# Substitutions in a nanobody against a DUF559 domain-containing protein

The target was a DUF559 domain-containing protein from Devosiaceae.

Target sequence: MRHEPTEAERKLWLILRNRRFANYKFRRQVPIGPYIADFVCYSAKLIVEADGSQHALDDIDKTRDAELIRRGFRLLRLWNNDILARSENVADAIWAALQGEAS

Starting nanobody, numbered sequentially along the chain: DVQLVESGGGLVQPGGSLRLSCAASGDIFRINYEGWYRQAPGKQRELVATIKDDGSTKYADSVKGRFTISRDNAKNTVYLQMNSLRPEDTAVYYCNAIIEERGRGLRAYWGQGTLVTVSS

Computed backbone of the complex, before any changes:
Amino acid sequence: MRHEPTEAERKLWLILRNRRFANYKFRRQVPIGPYIADFVCYSAKLIVEADGSQHALDDIDKTRDAELIRRGFRLLRLWNNDILARSENVADAIWAALQGEAS
Amino acid sequence: DVQLVESGGGLVQPGGSLRLSCAASGDIFRINYEGWYRQAPGKQRELVATIKDDGSTKYADSVKGRFTISRDNAKNTVYLQMNSLRPEDTAVYYCNAIIEERGRGLRAYWGQGTLVTVSS
């Protein structure tokens, strides 16, 4: 079930649509296996997600991450506070991640 | 949790050299990317140099031939060797890293910055 986007998710989408990323096509709320990924660039095999949790990942989160990685995606998580307050840092991090190669 | 700590900044005369370090500590499986950025007063932040997990590097045109990025994987530390420094290299230098944690995806980290002043 799709939830309403948070403020951080809306801001992250605006960052991803910036002309800086014009050569990368991101899609929102993308089904990948049994999971929904926030934002996906297929050509870079990169999933980008906003993260509001300060808790360590639980076993359910580990299972999801492992499955997305097994399917060939790199999963970049960005803290909500960074997205909202330090958007230039977030844009640079996404750019850096896009320069990586899928393993 | 992961922390990045920059060091090695300072005051240096034109033509001099400095070596910046960015040490990553915490629960690190692999550093996927590391990059150095700088921001001079009143200027936009600019990318200076990057190093990927395969060891390949890229440099801003303004620093090519003068700066070298390198990585010591055993210490989780990335270095920026800055030679032939010029007054226009004066800036706060920041490291950023895209870090993989064991059994997890990637997360971005930033240091607090280290000041480099090149002054005659």

Every structure and binding effect we discuss here was computed, and none was measured.

## p.Arg107Thr

We began with p.Arg107Thr in the binder's CDR3, and predicted affinity fell sharply. Arg107 had formed a salt bridge with target Asp51 and rested against target Arg77 and Trp79, despite sharing Arg77's positive charge. With threonine, the model found no reliable way to place the binder. Presumably this short, neutral side chain could replace neither arginine's reach nor its charge. The starting sequence remained our working design.

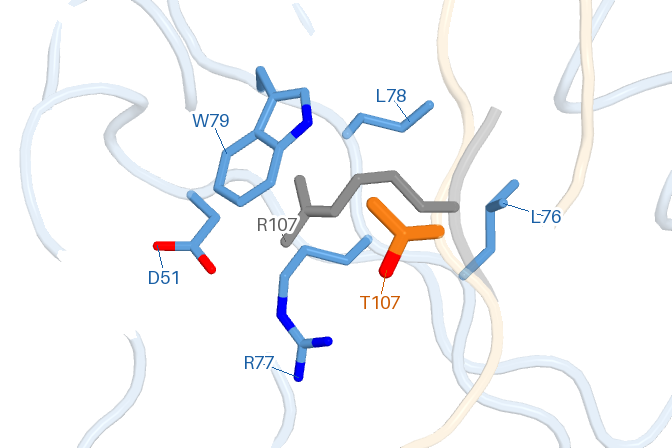
The site of p.Arg107Thr, with the old side chain in gray, the new one in orange, and target residues including Asp51, Arg77 and Trp79 in blue. In every panel, a dashed line is a polar contact in that particular model; the text counts only contacts that most of the models share.

## p.Lys58Leu

The CDR2 substitution p.Lys58Leu left predicted affinity about the same. Lysine had only grazed target Gln99, and leucine made no lasting contact, so there was apparently little to lose here. The working design kept Lys58.

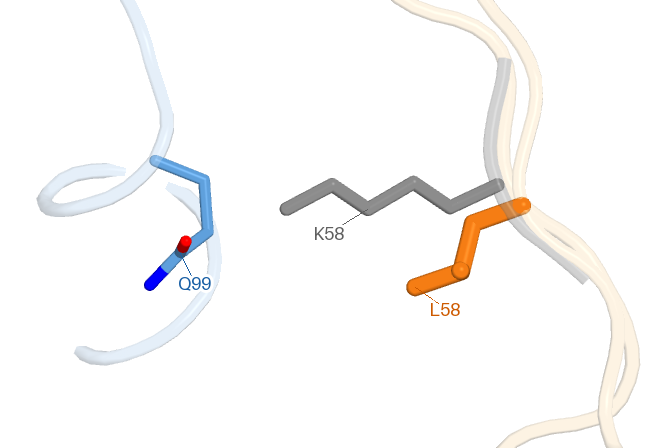
Binder p.Lys58Leu, shown with target Gln99.

## p.Tyr33His, p.Asp54Ala and p.Arg107Thr

A variant combining p.Tyr33His in CDR1, p.Asp54Ala in CDR2 and p.Arg107Thr was predicted to bind much worse. Histidine kept tyrosine's contact with target Ala96 but lost Gln99. Alanine removed a negative charge near target Glu101. Threonine retained target Trp79 but gave up Asp51 and Arg77, while binder Arg104 left target Lys62 and paired with Asp51. That replacement salt bridge was evidently not enough, although we could not apportion the loss among the substitutions.

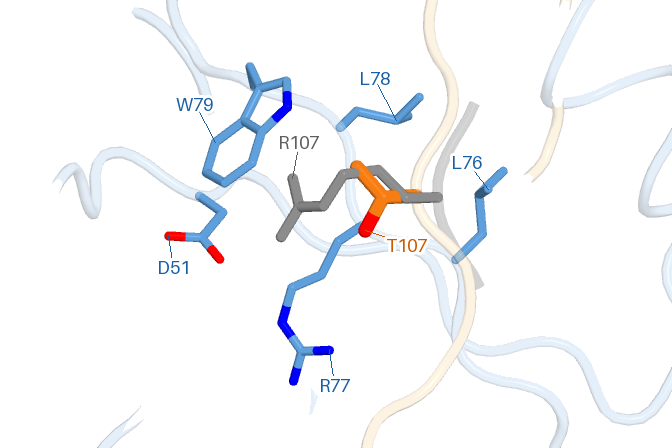
Binder p.Arg107Thr, with target Asp51, Arg77 and Trp79.

## p.Ile98Asn

With p.Ile98Asn in CDR3, the nanobody was far less likely to bind, by the model. Isoleucine had lain against Ala93 and Ala96 on a target helix, and the asparagine variant had no convincing placement. Alanine side chains offer only methyl groups, so a polar amide probably paid for shedding water without finding a hydrogen-bond partner.

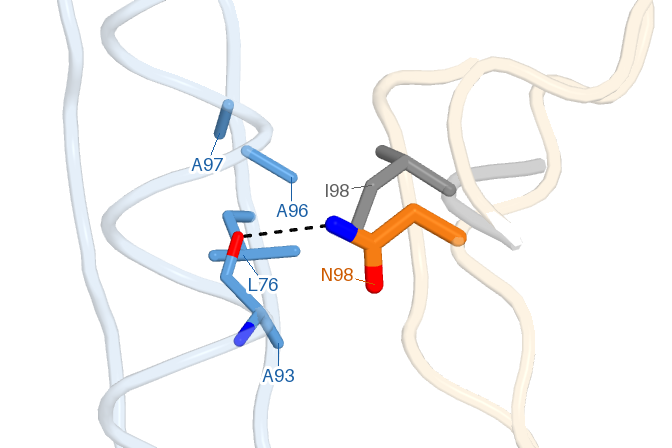
Binder p.Ile98Asn beside target Leu76, Ala93, Ala96 and Ala97.

## p.Tyr33Arg, p.Gly105Phe and p.Arg107Met

Next came p.Tyr33Arg, p.Gly105Phe and p.Arg107Met, with a large fall in predicted affinity. Tyr33 had contacted target Ala96 and Gln99, Gly105 in CDR3 had skimmed target Asp65, Ile69 and Leu75, and Arg107 had paired with target Asp51. The new complex was too uncertain to read. Losing the salt bridge was a plausible cause, but so were charge beside Ala96 and bulk in place of a flexible glycine.

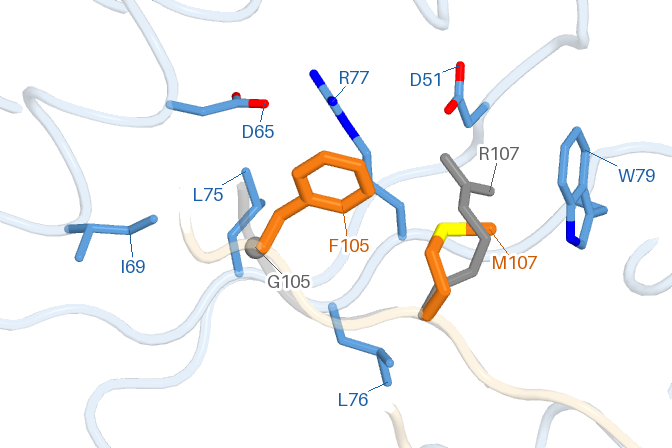
Binder p.Arg107Met and p.Gly105Phe, with target Asp51, Asp65, Ile69, Leu75 and Trp79.

## p.Ile98Val, p.Leu106Ala and p.Arg107Lys

Together, p.Ile98Val, p.Leu106Ala and p.Arg107Lys made binding much less likely, by the model, and left no dependable pose. In CDR3, Leu106 had made backbone hydrogen bonds to target strand residues Leu75 and Arg77 while packing against Leu75 and Leu76. Alanine could in principle keep those bonds, but little of the packing. Valine shortened the side chain facing the target's alanines, and lysine kept the charge facing Asp51 without arginine's flat guanidinium group. Preserving that charge did not suffice in this combination.

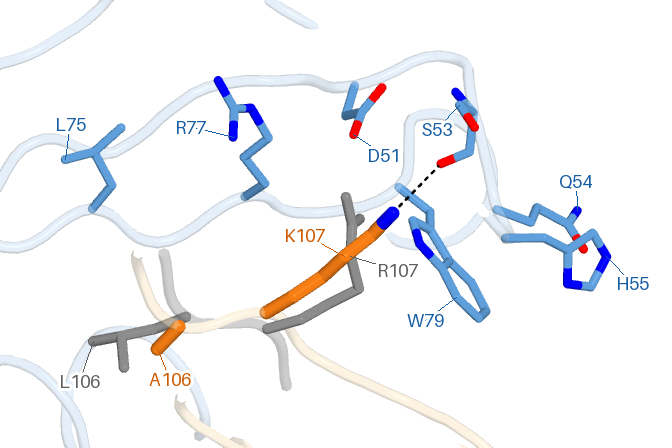
Binder p.Arg107Lys and p.Leu106Ala, with target Asp51, Leu75, Arg77 and Trp79.

## p.Tyr33Trp

With p.Tyr33Trp in CDR1, predicted affinity rose. Tyrosine had touched target Ala96 and Gln99, whereas tryptophan rested on Ala96 alone. Its more hydrophobic ring may have suited that methyl group, though the contacts themselves did not explain the gain. This variant became the working design.

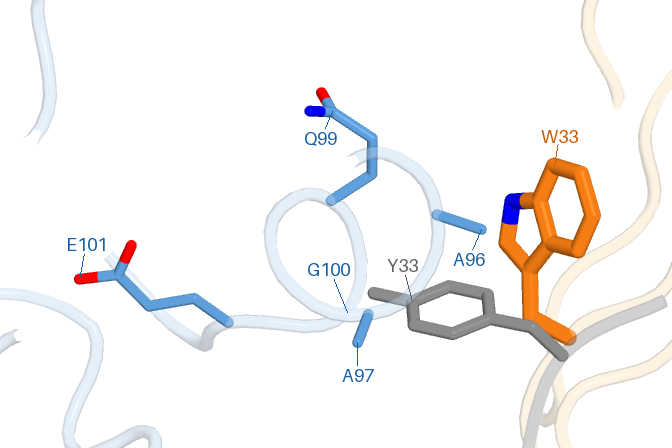
Binder p.Tyr33Trp beside target Ala96, Ala97 and Gln99.

## p.Trp33Val, p.Gly105Met and p.Ala108Trp

On that background, p.Trp33Val, p.Gly105Met and p.Ala108Trp gave a variant predicted to bind far worse. Trp33 had covered target Ala96, Gly105 had brushed target Ile69 and Leu75, and Ala108 in CDR3 had lightly met target Leu76, Arg77, Leu78 and Ala93. No trustworthy arrangement emerged afterward. Enlarging small residues so near the target may have crowded the interface, but no substitution was isolated.

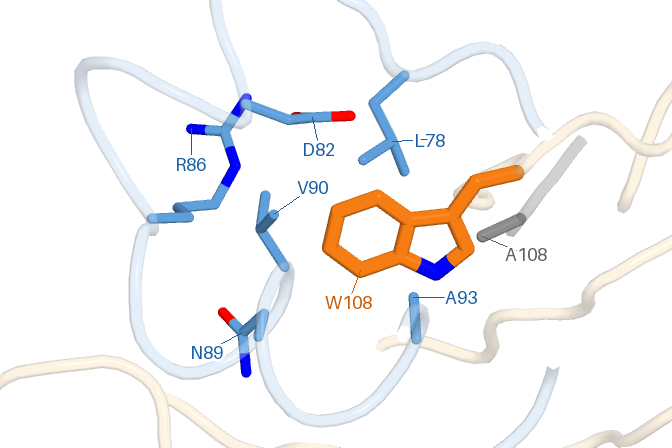
Binder p.Ala108Trp, with target Leu78, Asn89, Val90 and Ala93.

## p.Arg107Trp

The substitution p.Arg107Trp lowered predicted affinity steeply. Tryptophan still lay against target Asp51, Arg77 and Trp79, but could not form the salt bridge. Elsewhere, binder framework residue Arg45 lost a salt bridge to target Glu88, and binder Lys52 lost its hydrogen bond to the backbone of target Gln99. Packing alone seemed a poor replacement for arginine, even with the like charge beside Arg77 removed.

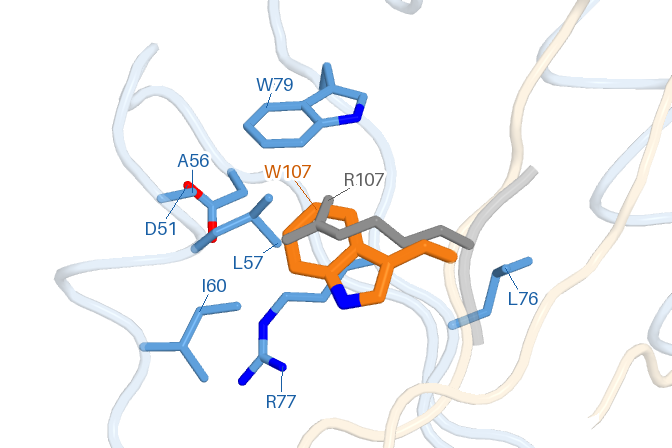
Binder p.Arg107Trp among target Asp51, Leu57, Arg77 and Trp79.

## p.Trp33Val, p.Ile98Val and p.Arg104Gln

The variant carrying p.Trp33Val, p.Ile98Val and p.Arg104Gln was predicted to bind better. Val33 kept the contact with target Ala96, and Val98 met Ala96 and Ala97 where isoleucine had met Ala93 and Ala96. In CDR3, Arg104 had sat near the like charge of target Arg77, whereas neutral Gln104 settled against target Leu57. Other packing appeared along the helix: binder Tyr37 reached target Trp95, and binder Arg45 and Asn96 pressed against target Asp92.

Perhaps smaller side chains let the helix sit closer while glutamine relieved a repulsion, but the credit belonged to the set. Each valine had already appeared in a variant predicted to bind far worse, which showed how little a combination revealed about its members. All three substitutions entered the working design.

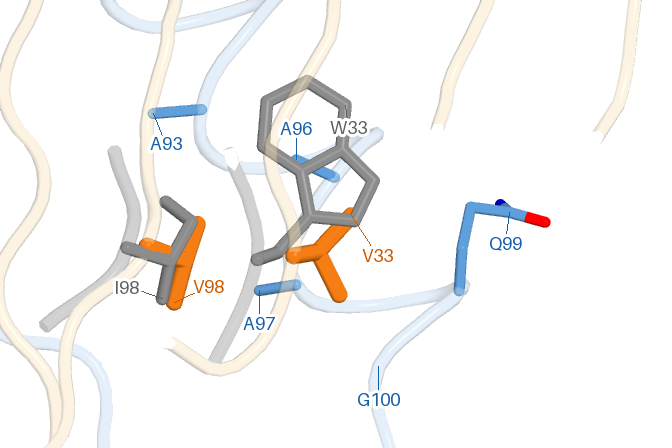
Binder p.Ile98Val and p.Trp33Val, with target Ala93, Ala96 and Ala97.

## p.Arg107Trp with Val33, Val98 and Gln104 in place

Tried in this working design, p.Arg107Trp made the nanobody far less likely to bind, by the model. Arginine had still bridged to target Asp51 and leaned on Arg77 and Trp79, and this time the tryptophan variant could not be placed with confidence. The added helix contacts had apparently not made arginine dispensable.

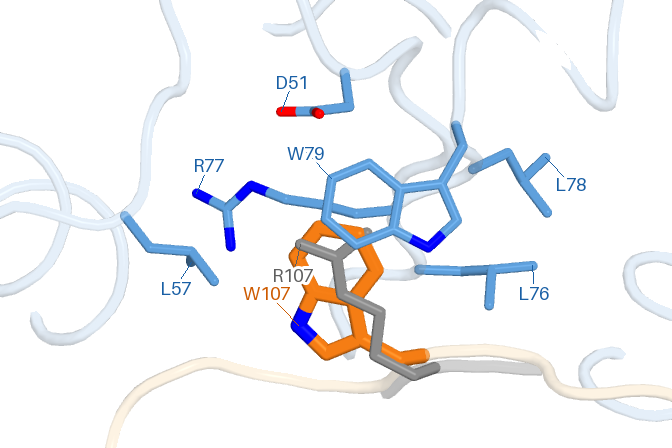
Binder p.Arg107Trp, with target Asp51, Arg77, Leu78 and Trp79.

## p.Gln104Ile

After p.Gln104Ile, predicted affinity dropped a long way. Glutamine had rested on target Leu57, while isoleucine only brushed target Asp65 and Ile69. Binder Arg107 now sat near the like charge of target Arg77, and the recently gained packing of binder Tyr37, Arg45 and Asn96 disappeared. A branched, nonpolar residue may have rearranged CDR3 and shifted the whole binder, so neutrality alone did not seem enough here.

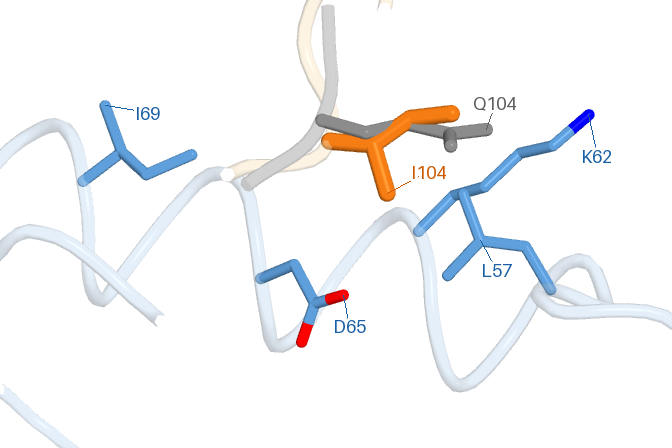
Binder p.Gln104Ile, with target Leu57, Lys62, Asp65 and Ile69.

## p.Asn32Asp, p.Asn96Arg and p.Glu100Ser

Combining p.Asn32Asp in CDR1 with p.Asn96Arg and p.Glu100Ser in CDR3 gave much worse predicted binding. Asn32 had only skirted target Arg74 and Gly100, and Glu100 had no stable partner, but Asn96 had fitted against target Asp92 and Ala93. Arginine might have been too large there, despite complementing Asp92's charge. Without a credible pose or separate variants, that remained a guess.

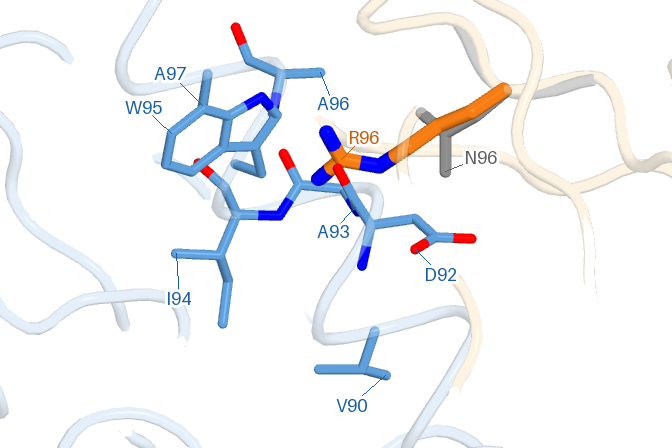
Binder p.Asn96Arg, laid onto the earlier design's pose, with target Asp92, Ala93 and Ala96.

## p.Asn32Ile, p.Lys58Asn and p.Arg107Met

With p.Asn32Ile, p.Lys58Asn and p.Arg107Met, the model judged binding far less likely and settled on no clear complex. Asn32 had been peripheral, but in this working design Lys58 had hydrogen-bonded to target Gln99. The shorter asparagine may have fallen out of reach, while methionine lacked the charge to pair with target Asp51. Either change could have contributed.

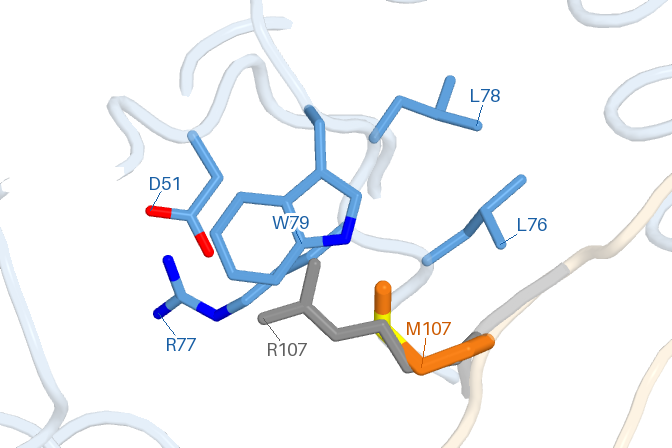
Binder p.Arg107Met, laid onto the earlier design's pose, with target Asp51, Arg77 and Trp79.

## p.Arg107Met

On its own, p.Arg107Met caused a large fall in predicted affinity. Arginine's contacts with target Asp51, Arg77 and Trp79 gave way to an unresolved interface. Methionine offered length and flexibility, which pointed to the missing charged tip as the likely problem. This substitution was therefore enough for a large loss without the changes at binder positions 32 and 58.

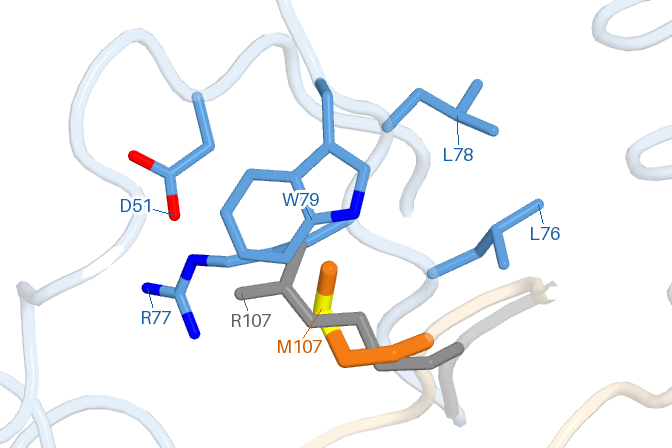
Binder p.Arg107Met beside target Asp51, Leu76, Arg77 and Trp79.

## p.Asn96Tyr, p.Glu100Pro and p.Leu106Arg

The CDR3 variant with p.Asn96Tyr, p.Glu100Pro and p.Leu106Arg was predicted to bind much worse, and its placement was uncertain. Tyrosine added bulk where Asn96 had met target Asp92 and Ala93. Arginine brought charge where Leu106 had lain on target Leu76 and paired with the strand. Glu100 had no consistent contact to lose, but proline could have bent the loop. We could not separate these possibilities.

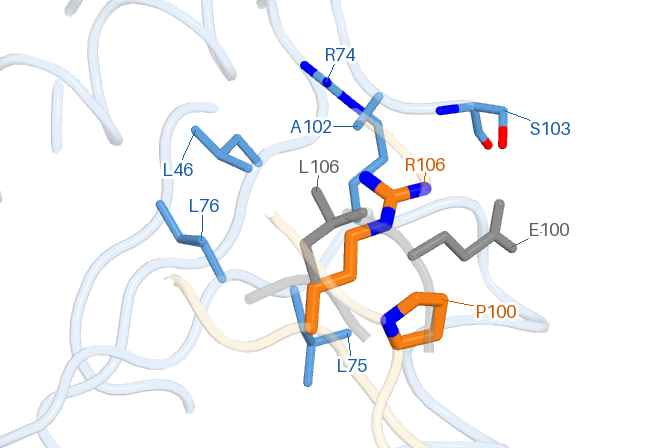
Binder p.Leu106Arg and p.Glu100Pro, with target Arg74, Leu75 and Leu76.

## p.Asn96Asp

With p.Asn96Asp, predicted affinity fell, though less steeply than in the preceding variant. Asparagine had packed against target Asp92 and Ala93. Aspartate, nearly identical in shape, instead put a negative charge beside Asp92, and binder Arg45 lost its hydrogen bond to target Asn89. Repulsion was the simplest reading.

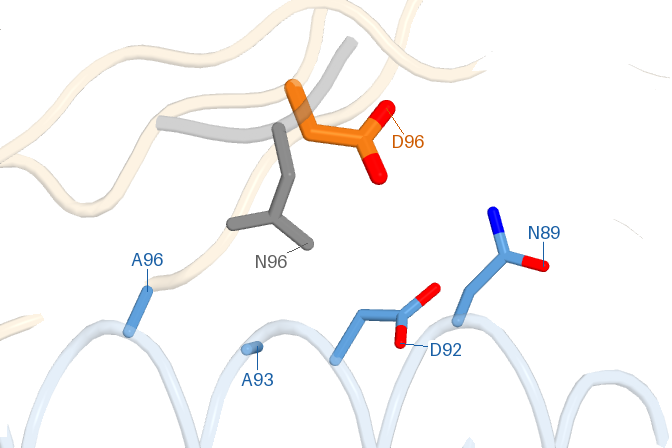
Binder p.Asn96Asp beside target Asn89, Asp92 and Ala93.

## p.Val33Glu, p.Lys52Gln and p.Asp53Pro

The substitutions p.Val33Glu, p.Lys52Gln and p.Asp53Pro left the nanobody much less likely to bind, by the model, with no well-defined pose. Glutamate put charge where valine had covered target Ala96, and glutamine replaced the lysine that had bonded to the backbone of target Gln99. Asp53 had made no persistent contact, although proline might have distorted CDR2. Any of these could have mattered.

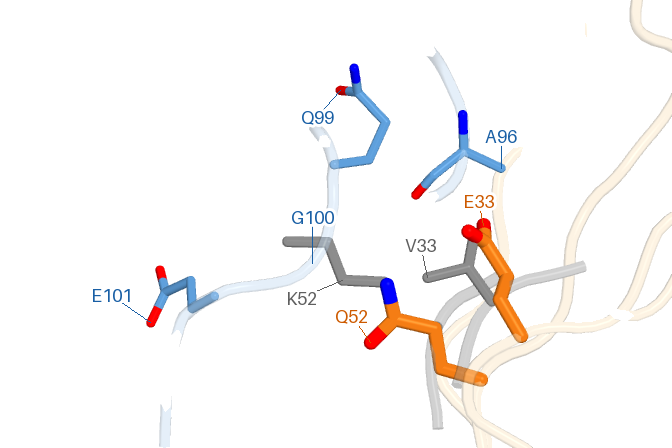
Binder p.Lys52Gln and p.Val33Glu, with target Ala96, Gln99 and Glu101.

## p.Asn32Thr, p.Gln104Tyr and p.Arg107Met

For p.Asn32Thr, p.Gln104Tyr and p.Arg107Met together, predicted affinity fell heavily. Asn32 had lightly touched target Arg74 and Gly100, Gln104 had met target Leu57, and Arg107 had paired with target Asp51. The model could not place the variant reliably. Because p.Arg107Met alone had produced a large loss, we learned little about the accompanying threonine or tyrosine.

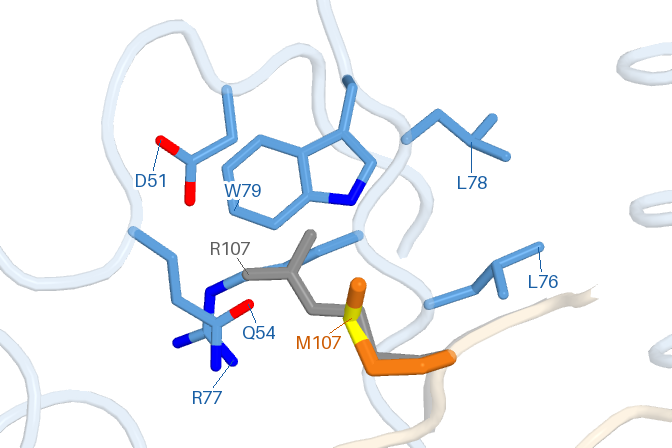
Binder p.Arg107Met, with target Asp51, Gln54, Arg77 and Trp79.

## The final design and what the predictions favored

The best design overall carried p.Tyr33Val, reached by way of tryptophan, together with p.Ile98Val and p.Arg104Gln. It was predicted to bind better than the starting nanobody, and its interface was modelled with confidence.

Final sequence: DVQLVESGGGLVQPGGSLRLSCAASGDIFRINVEGWYRQAPGKQRELVATIKDDGSTKYADSVKGRFTISRDNAKNTVYLQMNSLRPEDTAVYYCNAVIEERGQGLRAYWGQGTLVTVSS

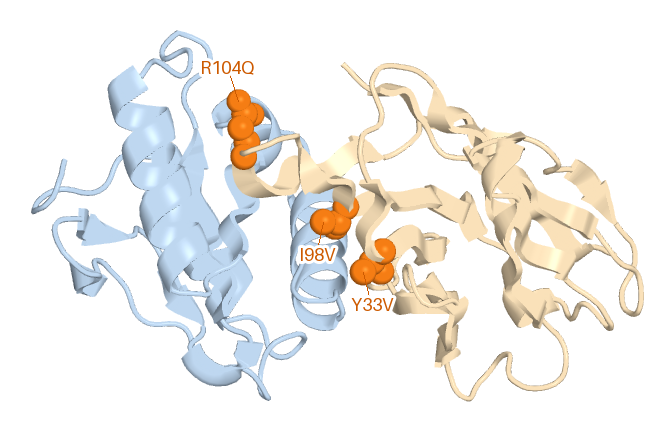
The final complex, with the target in pale blue, the binder in pale orange, and the side chains changed by p.Tyr33Val, p.Ile98Val and p.Arg104Gln as orange spheres.

So what did this target want from a binder? Most clearly, the predictions favored arginine at binder position 107, paired with target Asp51 and lying against Arg77 and Trp79. Next to it, Leu106 joined the target's strand through its backbone and covered Leu76, although it was never changed alone. At binder position 104, the favored design had a neutral, polar glutamine against target Leu57.

Along the target helix, the predictions favored nonpolar side chains at binder positions 33 and 98, facing Ala96, with valines in the best combination. They also preferred uncharged Asn96 to aspartate beside target Asp92. The binder's framework residues Tyr37, Arg45 and Trp110 contacted the same helix but were never varied, while its Lys52 and Lys58 supplied hydrogen bonds to target Gln99.

The clearest things to avoid, by the model, were threonine, methionine or tryptophan at binder position 107, asparagine at 98, isoleucine at 104 and aspartate at 96. Charge at 33, bulk at 96, 105 or 108, and proline at 53 or 100 also accompanied large predicted losses, but only in combinations, so those warnings were less certain.